User: The target is human brain fatty acid-binding protein: VEAFCATWKLTNSQNFDEYMKALGVGFATRQVGNVTKPTVIISQEGDKVVIRTLSTFKNTEISFQLGEEFDETTADDRNCKSVVSLDGDKLVHIQKWDGKETNFVREIKDGKMVMTLTFGDVVAVRHYEKA

The starting design is an 86-residue minibinder: MRMDLELSEDEFRLLLGSGVAEVRAQQARGEDAYIEVYEKDGARVYSLEFDDDDDPSLVAYLALGRKGDRFTLKARTEPREHRRHR

How does it sit?

Reply: It lies against a helix and nearby loops of the target. Binder Ser18, Glu22 and Phe50 gather around target Phe27, while the binder's first strand covers target Val32, Val35, Thr56 and Phe57. All structures and outcomes here are computed predictions, untested by experiment.

User: What happens with Asp10→Glu and Leu62→Tyr?

Reply: Asp10, in the first helix, has no steady target contact, and Leu62, on the fourth strand, grazes target Phe27 and Ala28. The pair brings a large predicted gain and becomes the parent sequence. Tyr62 rests against target Ala28 and hydrogen-bonds to its backbone, while binder Glu11 trades a salt bridge with target Lys37 for a hydrogen bond to target Thr56. Tyrosine's reach and hydroxyl may help, though neither substitution is tested alone.

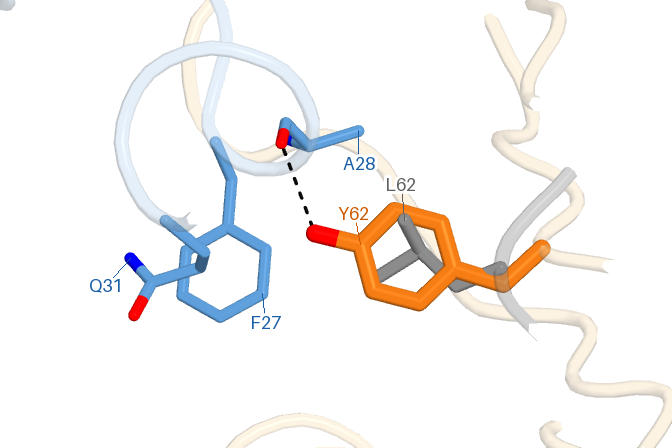
Leu62→Tyr beside target Phe27, Ala28 and Gln31, with the old side chain gray, the new one orange and target residues blue. These views use one predicted model apiece and draw its polar contacts as dashes; the description keeps to bonds found in a majority of the models.

User: And Glu22→Arg?

Reply: Glu22, in the first helix, lies against target Phe27. The variant comes out slightly ahead in the prediction and is carried forward. Arg22 keeps that contact, and binder Asp52 joins it, but binder Asp53 loses a salt bridge to target Arg30. These mixed changes leave the edge unexplained.

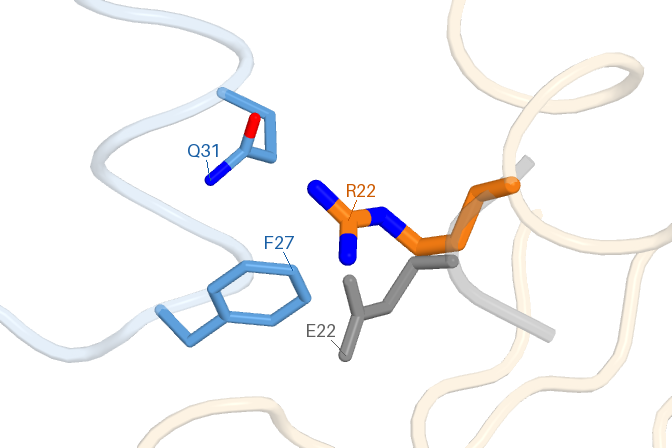
Glu22→Arg near target Phe27 and Gln31.

User: What about Leu73→Phe?

Reply: Leu73, on the fifth strand, only brushes target Val32. This variant is predicted to bind more weakly, so the parent sequence stands. Phe73 sits more fully against that valine, but binder Tyr62 loses its backbone hydrogen bond and binder Asp52 leaves target Phe27. In this setting, the larger ring may shift other contacts.

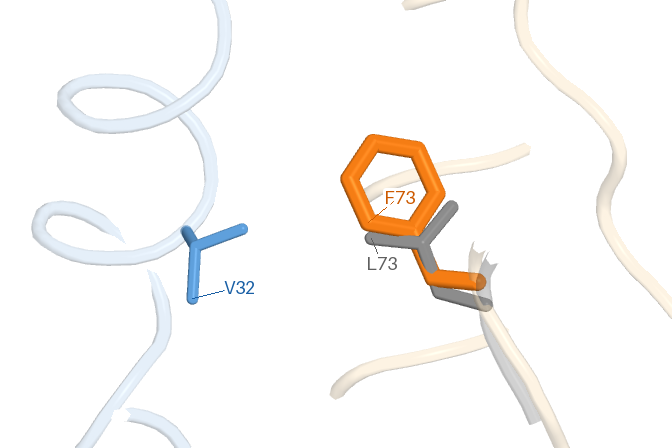
Leu73→Phe beside target Val32.

User: How do Phe50→Gly and Asp54→Tyr fare?

Reply: Phe50, on the third strand, meets target Phe27, and the loop residue Asp54 forms salt bridges with target Lys21 and Arg30. The predicted loss is large, and neither is kept. The binder can no longer be placed reliably. Removing an aromatic contact, removing a paired charge or loosening a strand with glycine could each contribute.

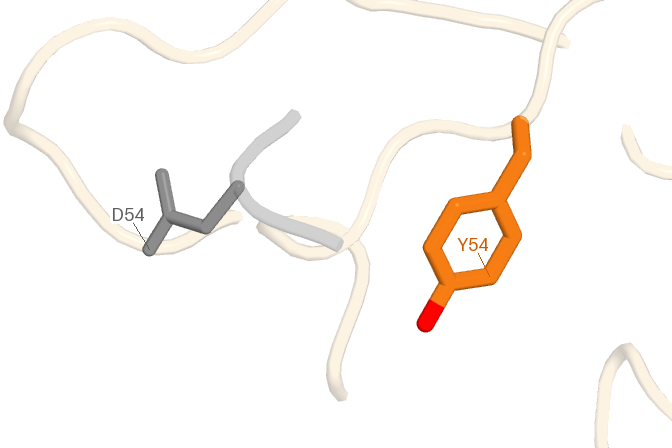
Asp54→Tyr, with the old binder laid onto the new pose and no target residue near enough to draw.

User: What do Gly19→Ala and Arg22→Val do?

Reply: Both sit in the first helix, where Gly19 makes no lasting target contact and Arg22 touches target Phe27. Together they are expected to enhance affinity slightly, and both enter the parent sequence. Val22 still meets that ring, and Ala19 gains no steady partner. Alanine may stabilize the helix, or valine may suit the nonpolar ring, but their effects are not separated.

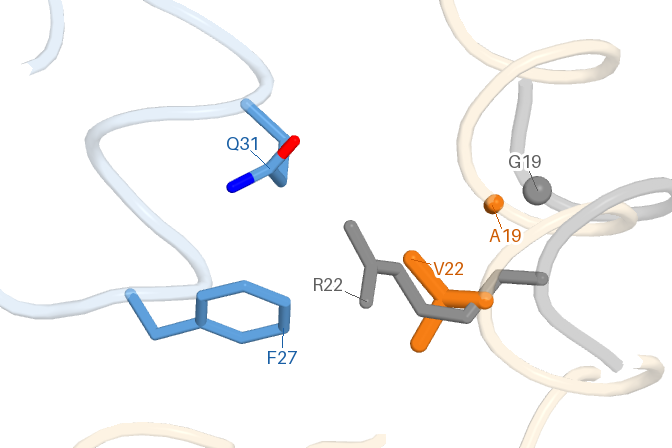
Arg22→Val and Gly19→Ala near target Phe27 and Gln31.

User: And Glu6→Thr with Asp53→Tyr?

Reply: Glu6, on the first strand, skims target Thr56, and Asp53, in a loop, leans on target Phe27. Predicted binding is essentially unchanged, so the parent sequence stays. Each new residue repeats its predecessor's contact, suggesting that the added ring finds little more to grip.

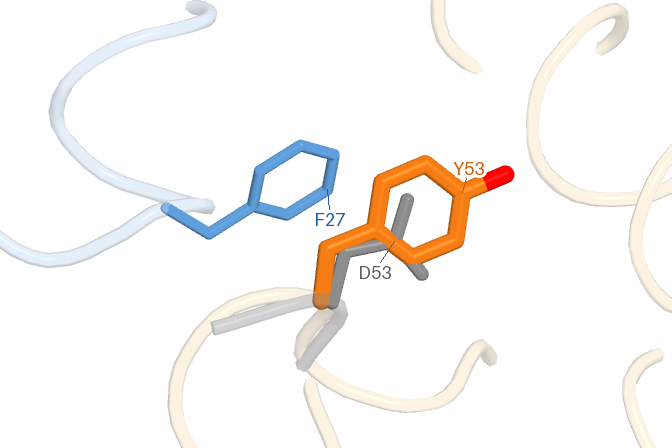
Asp53→Tyr beside target Phe27.

User: What about Asp52→Val and Tyr62→Gln?

Reply: The loop residue Asp52 touches target Phe27, and Tyr62 hydrogen-bonds to the backbone of target Ala28. The variant comes out far behind in the prediction and is dropped. Val52 keeps its contact, but Gln62 lacks the hydrogen bond and only grazes target Phe27, which binder Val22 no longer meets. Glutamine may be too short and flexible to replace tyrosine, though Val52 could share the blame.

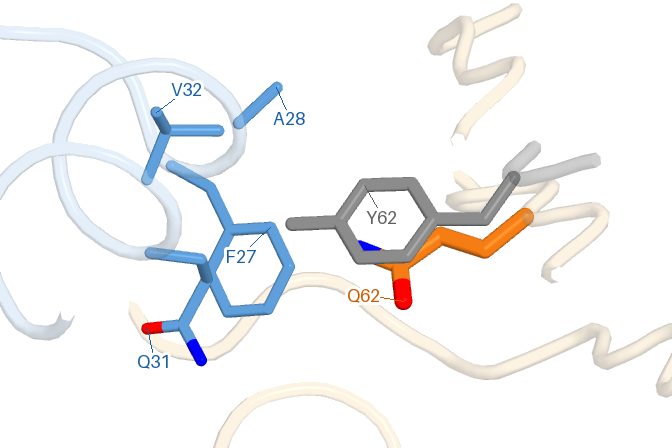
Tyr62→Gln with target Phe27, Ala28, Gln31 and Val32.

User: What follows from Glu11→Leu and Asp54→Ile?

Reply: Glu11, in the first helix, contacts target Val35 and hydrogen-bonds to target Thr56, while Asp54 pairs with target Lys21 and Arg30. The substitutions are expected to reduce affinity sharply and are left behind. No dependable binding arrangement emerges. Neither nonpolar side chain can make those polar interactions, which probably matters.

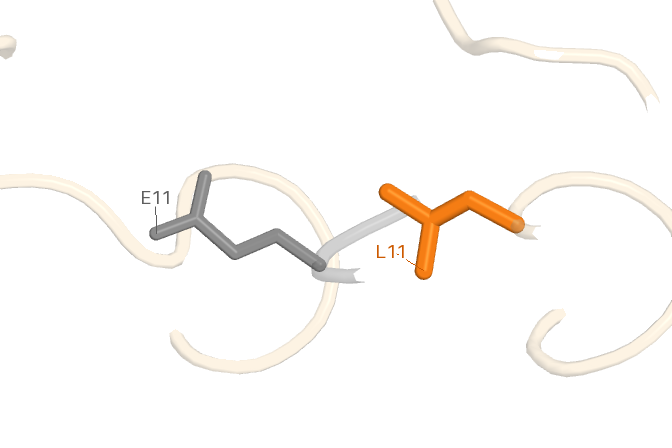
Glu11→Leu, with the old binder overlaid on the new pose and no target residue close enough to show.

User: How about Ser8→Thr together with Leu73→Phe?

Reply: Ser8, in a loop, has no steady target partner, and Leu73 still just reaches target Val32. The result is a slight predicted gain, and both are carried forward. Thr8 brushes target Thr56, while Phe73 and binder Leu5 settle against target Val32 as binder Met3 and Leu15 leave it. Phe73 alone gives a predicted loss in the earlier parent sequence, so its value may depend on Thr8, Ala19 or Val22, or the gain may be Thr8's own.

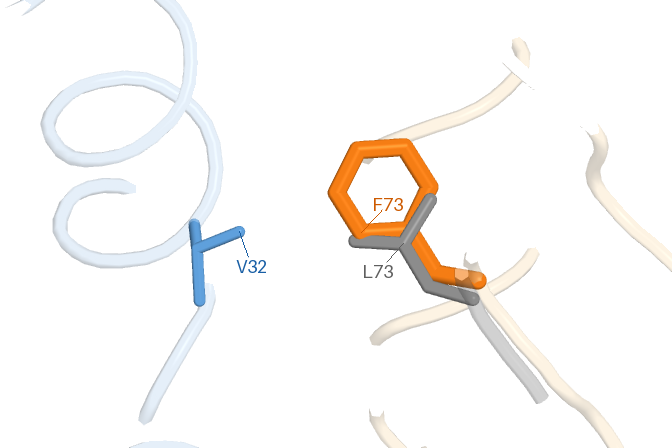
Leu73→Phe next to target Val32.

User: And Met3→Ile with Ala19→Asn?

Reply: Met3, on the first strand, lies across target Ala28 and Thr29, and Ala19 lightly touches target Gln31. This variant is predicted to bind more weakly and is set aside. Ile3 keeps both contacts and Asn19 hydrogen-bonds to target Gln31, but binder Tyr62 no longer packs against that glutamine, and binder Val22 loses target Phe27. The new bond may not repay the lost packing.

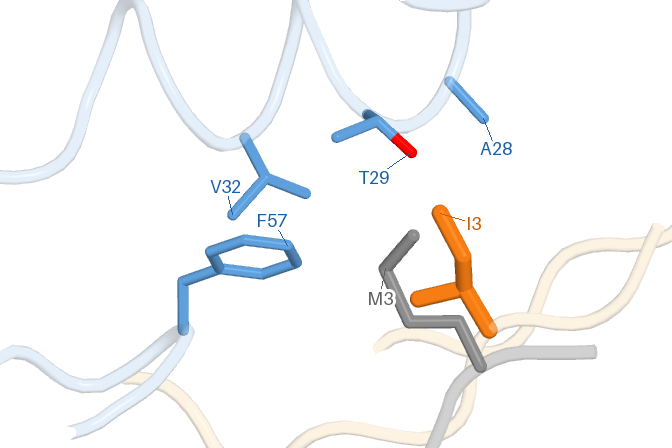
Met3→Ile with target Ala28, Thr29, Val32 and Phe57.

User: What do Met3→Glu and Tyr62→His give?

Reply: Met3 covers target Ala28 and Thr29, while Tyr62 rests on target Ala28 and Gln31, hydrogen-bonding to the latter. A large predicted loss leaves the parent sequence as it is. The binder's position becomes uncertain. A charge beside a mostly nonpolar patch and a shorter ring at position 62 are both plausible causes.

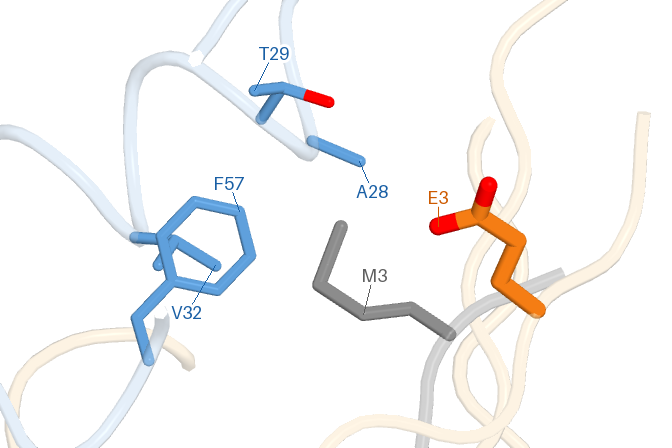
Met3→Glu near target Ala28, Thr29, Val32 and Phe57.

User: What about Asp53→Pro?

Reply: In the current parent sequence, Asp53 touches target Phe27 and forms a salt bridge with target Arg30. The variant is predicted to bind more tightly, and proline is kept. Pro53 holds the ring contact without the salt bridge, and binder Met3 regains target Val32. Proline may stiffen the loop in a useful shape, which the tyrosine tried here would not do.

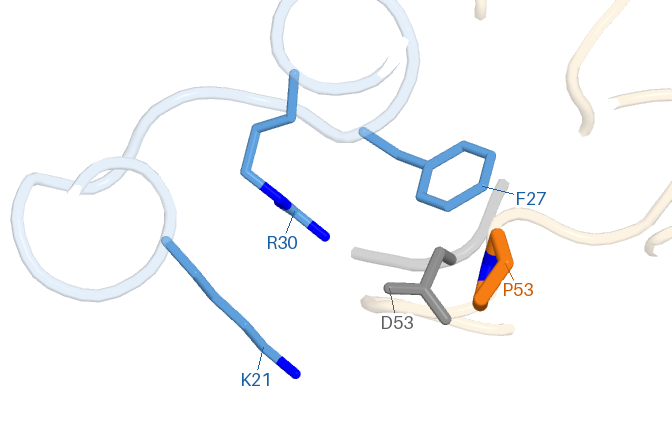
Asp53→Pro with target Lys21, Phe27 and Arg30.

User: How do Met3→Val and Pro53→Glu compare?

Reply: Met3 spans target Ala28, Thr29 and Val32, and Pro53 sits against target Phe27. The pair falls far behind in the prediction and is not retained. Val3 scarcely reaches target Thr29, while Glu53 still meets the ring. Valine is probably too short, and the loop may also miss proline's rigidity.

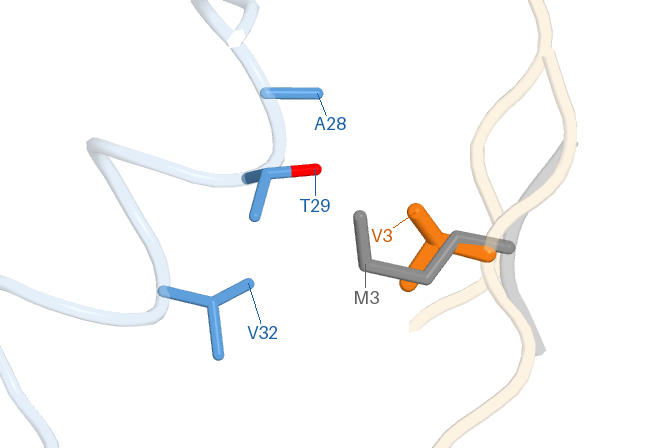
Met3→Val beside target Ala28, Thr29 and Val32.

User: And Glu11→Val with Tyr62→Glu?

Reply: Glu11 contacts target Val35, Thr36 and Thr56, and Tyr62 contacts target Ala28 and Gln31, with hydrogen bonds to Thr56 and Gln31 respectively. The substitutions are expected to reduce affinity greatly, so neither stays. The modelled placement is too uncertain to read contacts from. Losing Glu11's carboxylate, Tyr62's ring or both may be responsible.

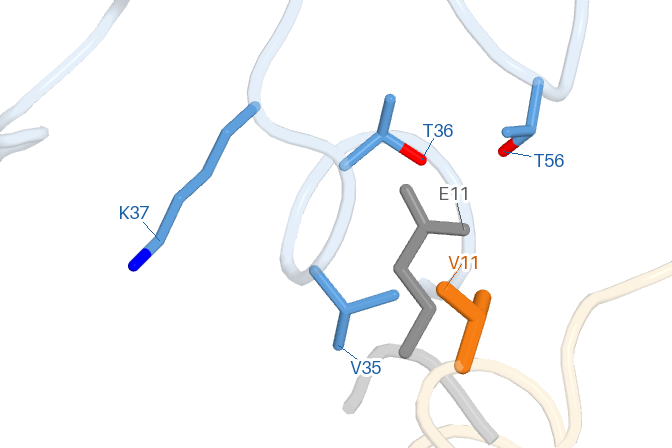
Glu11→Val with target Val35, Thr36, Lys37 and Thr56.

User: Which design ranks highest, and what does this target want?

Reply: The best carries Ser8→Thr, Asp10→Glu, Gly19→Ala, Glu22→Val, Asp53→Pro, Leu62→Tyr and Leu73→Phe. It comes out far ahead of the start in the prediction, with a confidently modelled interface.

Its sequence is: MRMDLELTEEEFRLLLGSAVAVVRAQQARGEDAYIEVYEKDGARVYSLEFDDPDDPSLVAYYALGRKGDRFTFKARTEPREHRRHR

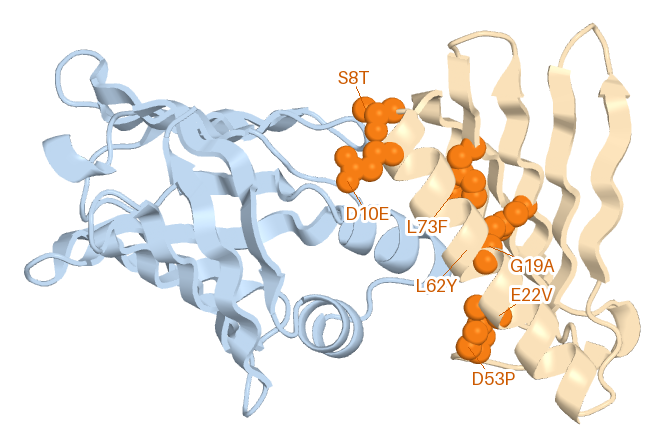
The whole final complex, with the target pale blue, the binder pale orange and side chains that differ from the start as orange spheres.

The predictions favor nonpolar cover for the target's helix. Binder Val22, Phe50 and a rigid Pro53 surround target Phe27, and a long, unbranched Met3 joins binder Leu5 and Phe73 at target Val32, although Phe73's value appears to depend on context. They also favor polar anchors: binder Tyr62 and Ser18 to target Gln31, binder Glu11 to target Thr56, and binder Asp54 to target Arg30.

They disfavor branched or charged residues at binder position 3, smaller replacements for Tyr62, glycine at 50, and loss of the acids at 11 and 54. Those warnings all come from paired substitutions, so each position's share remains uncertain.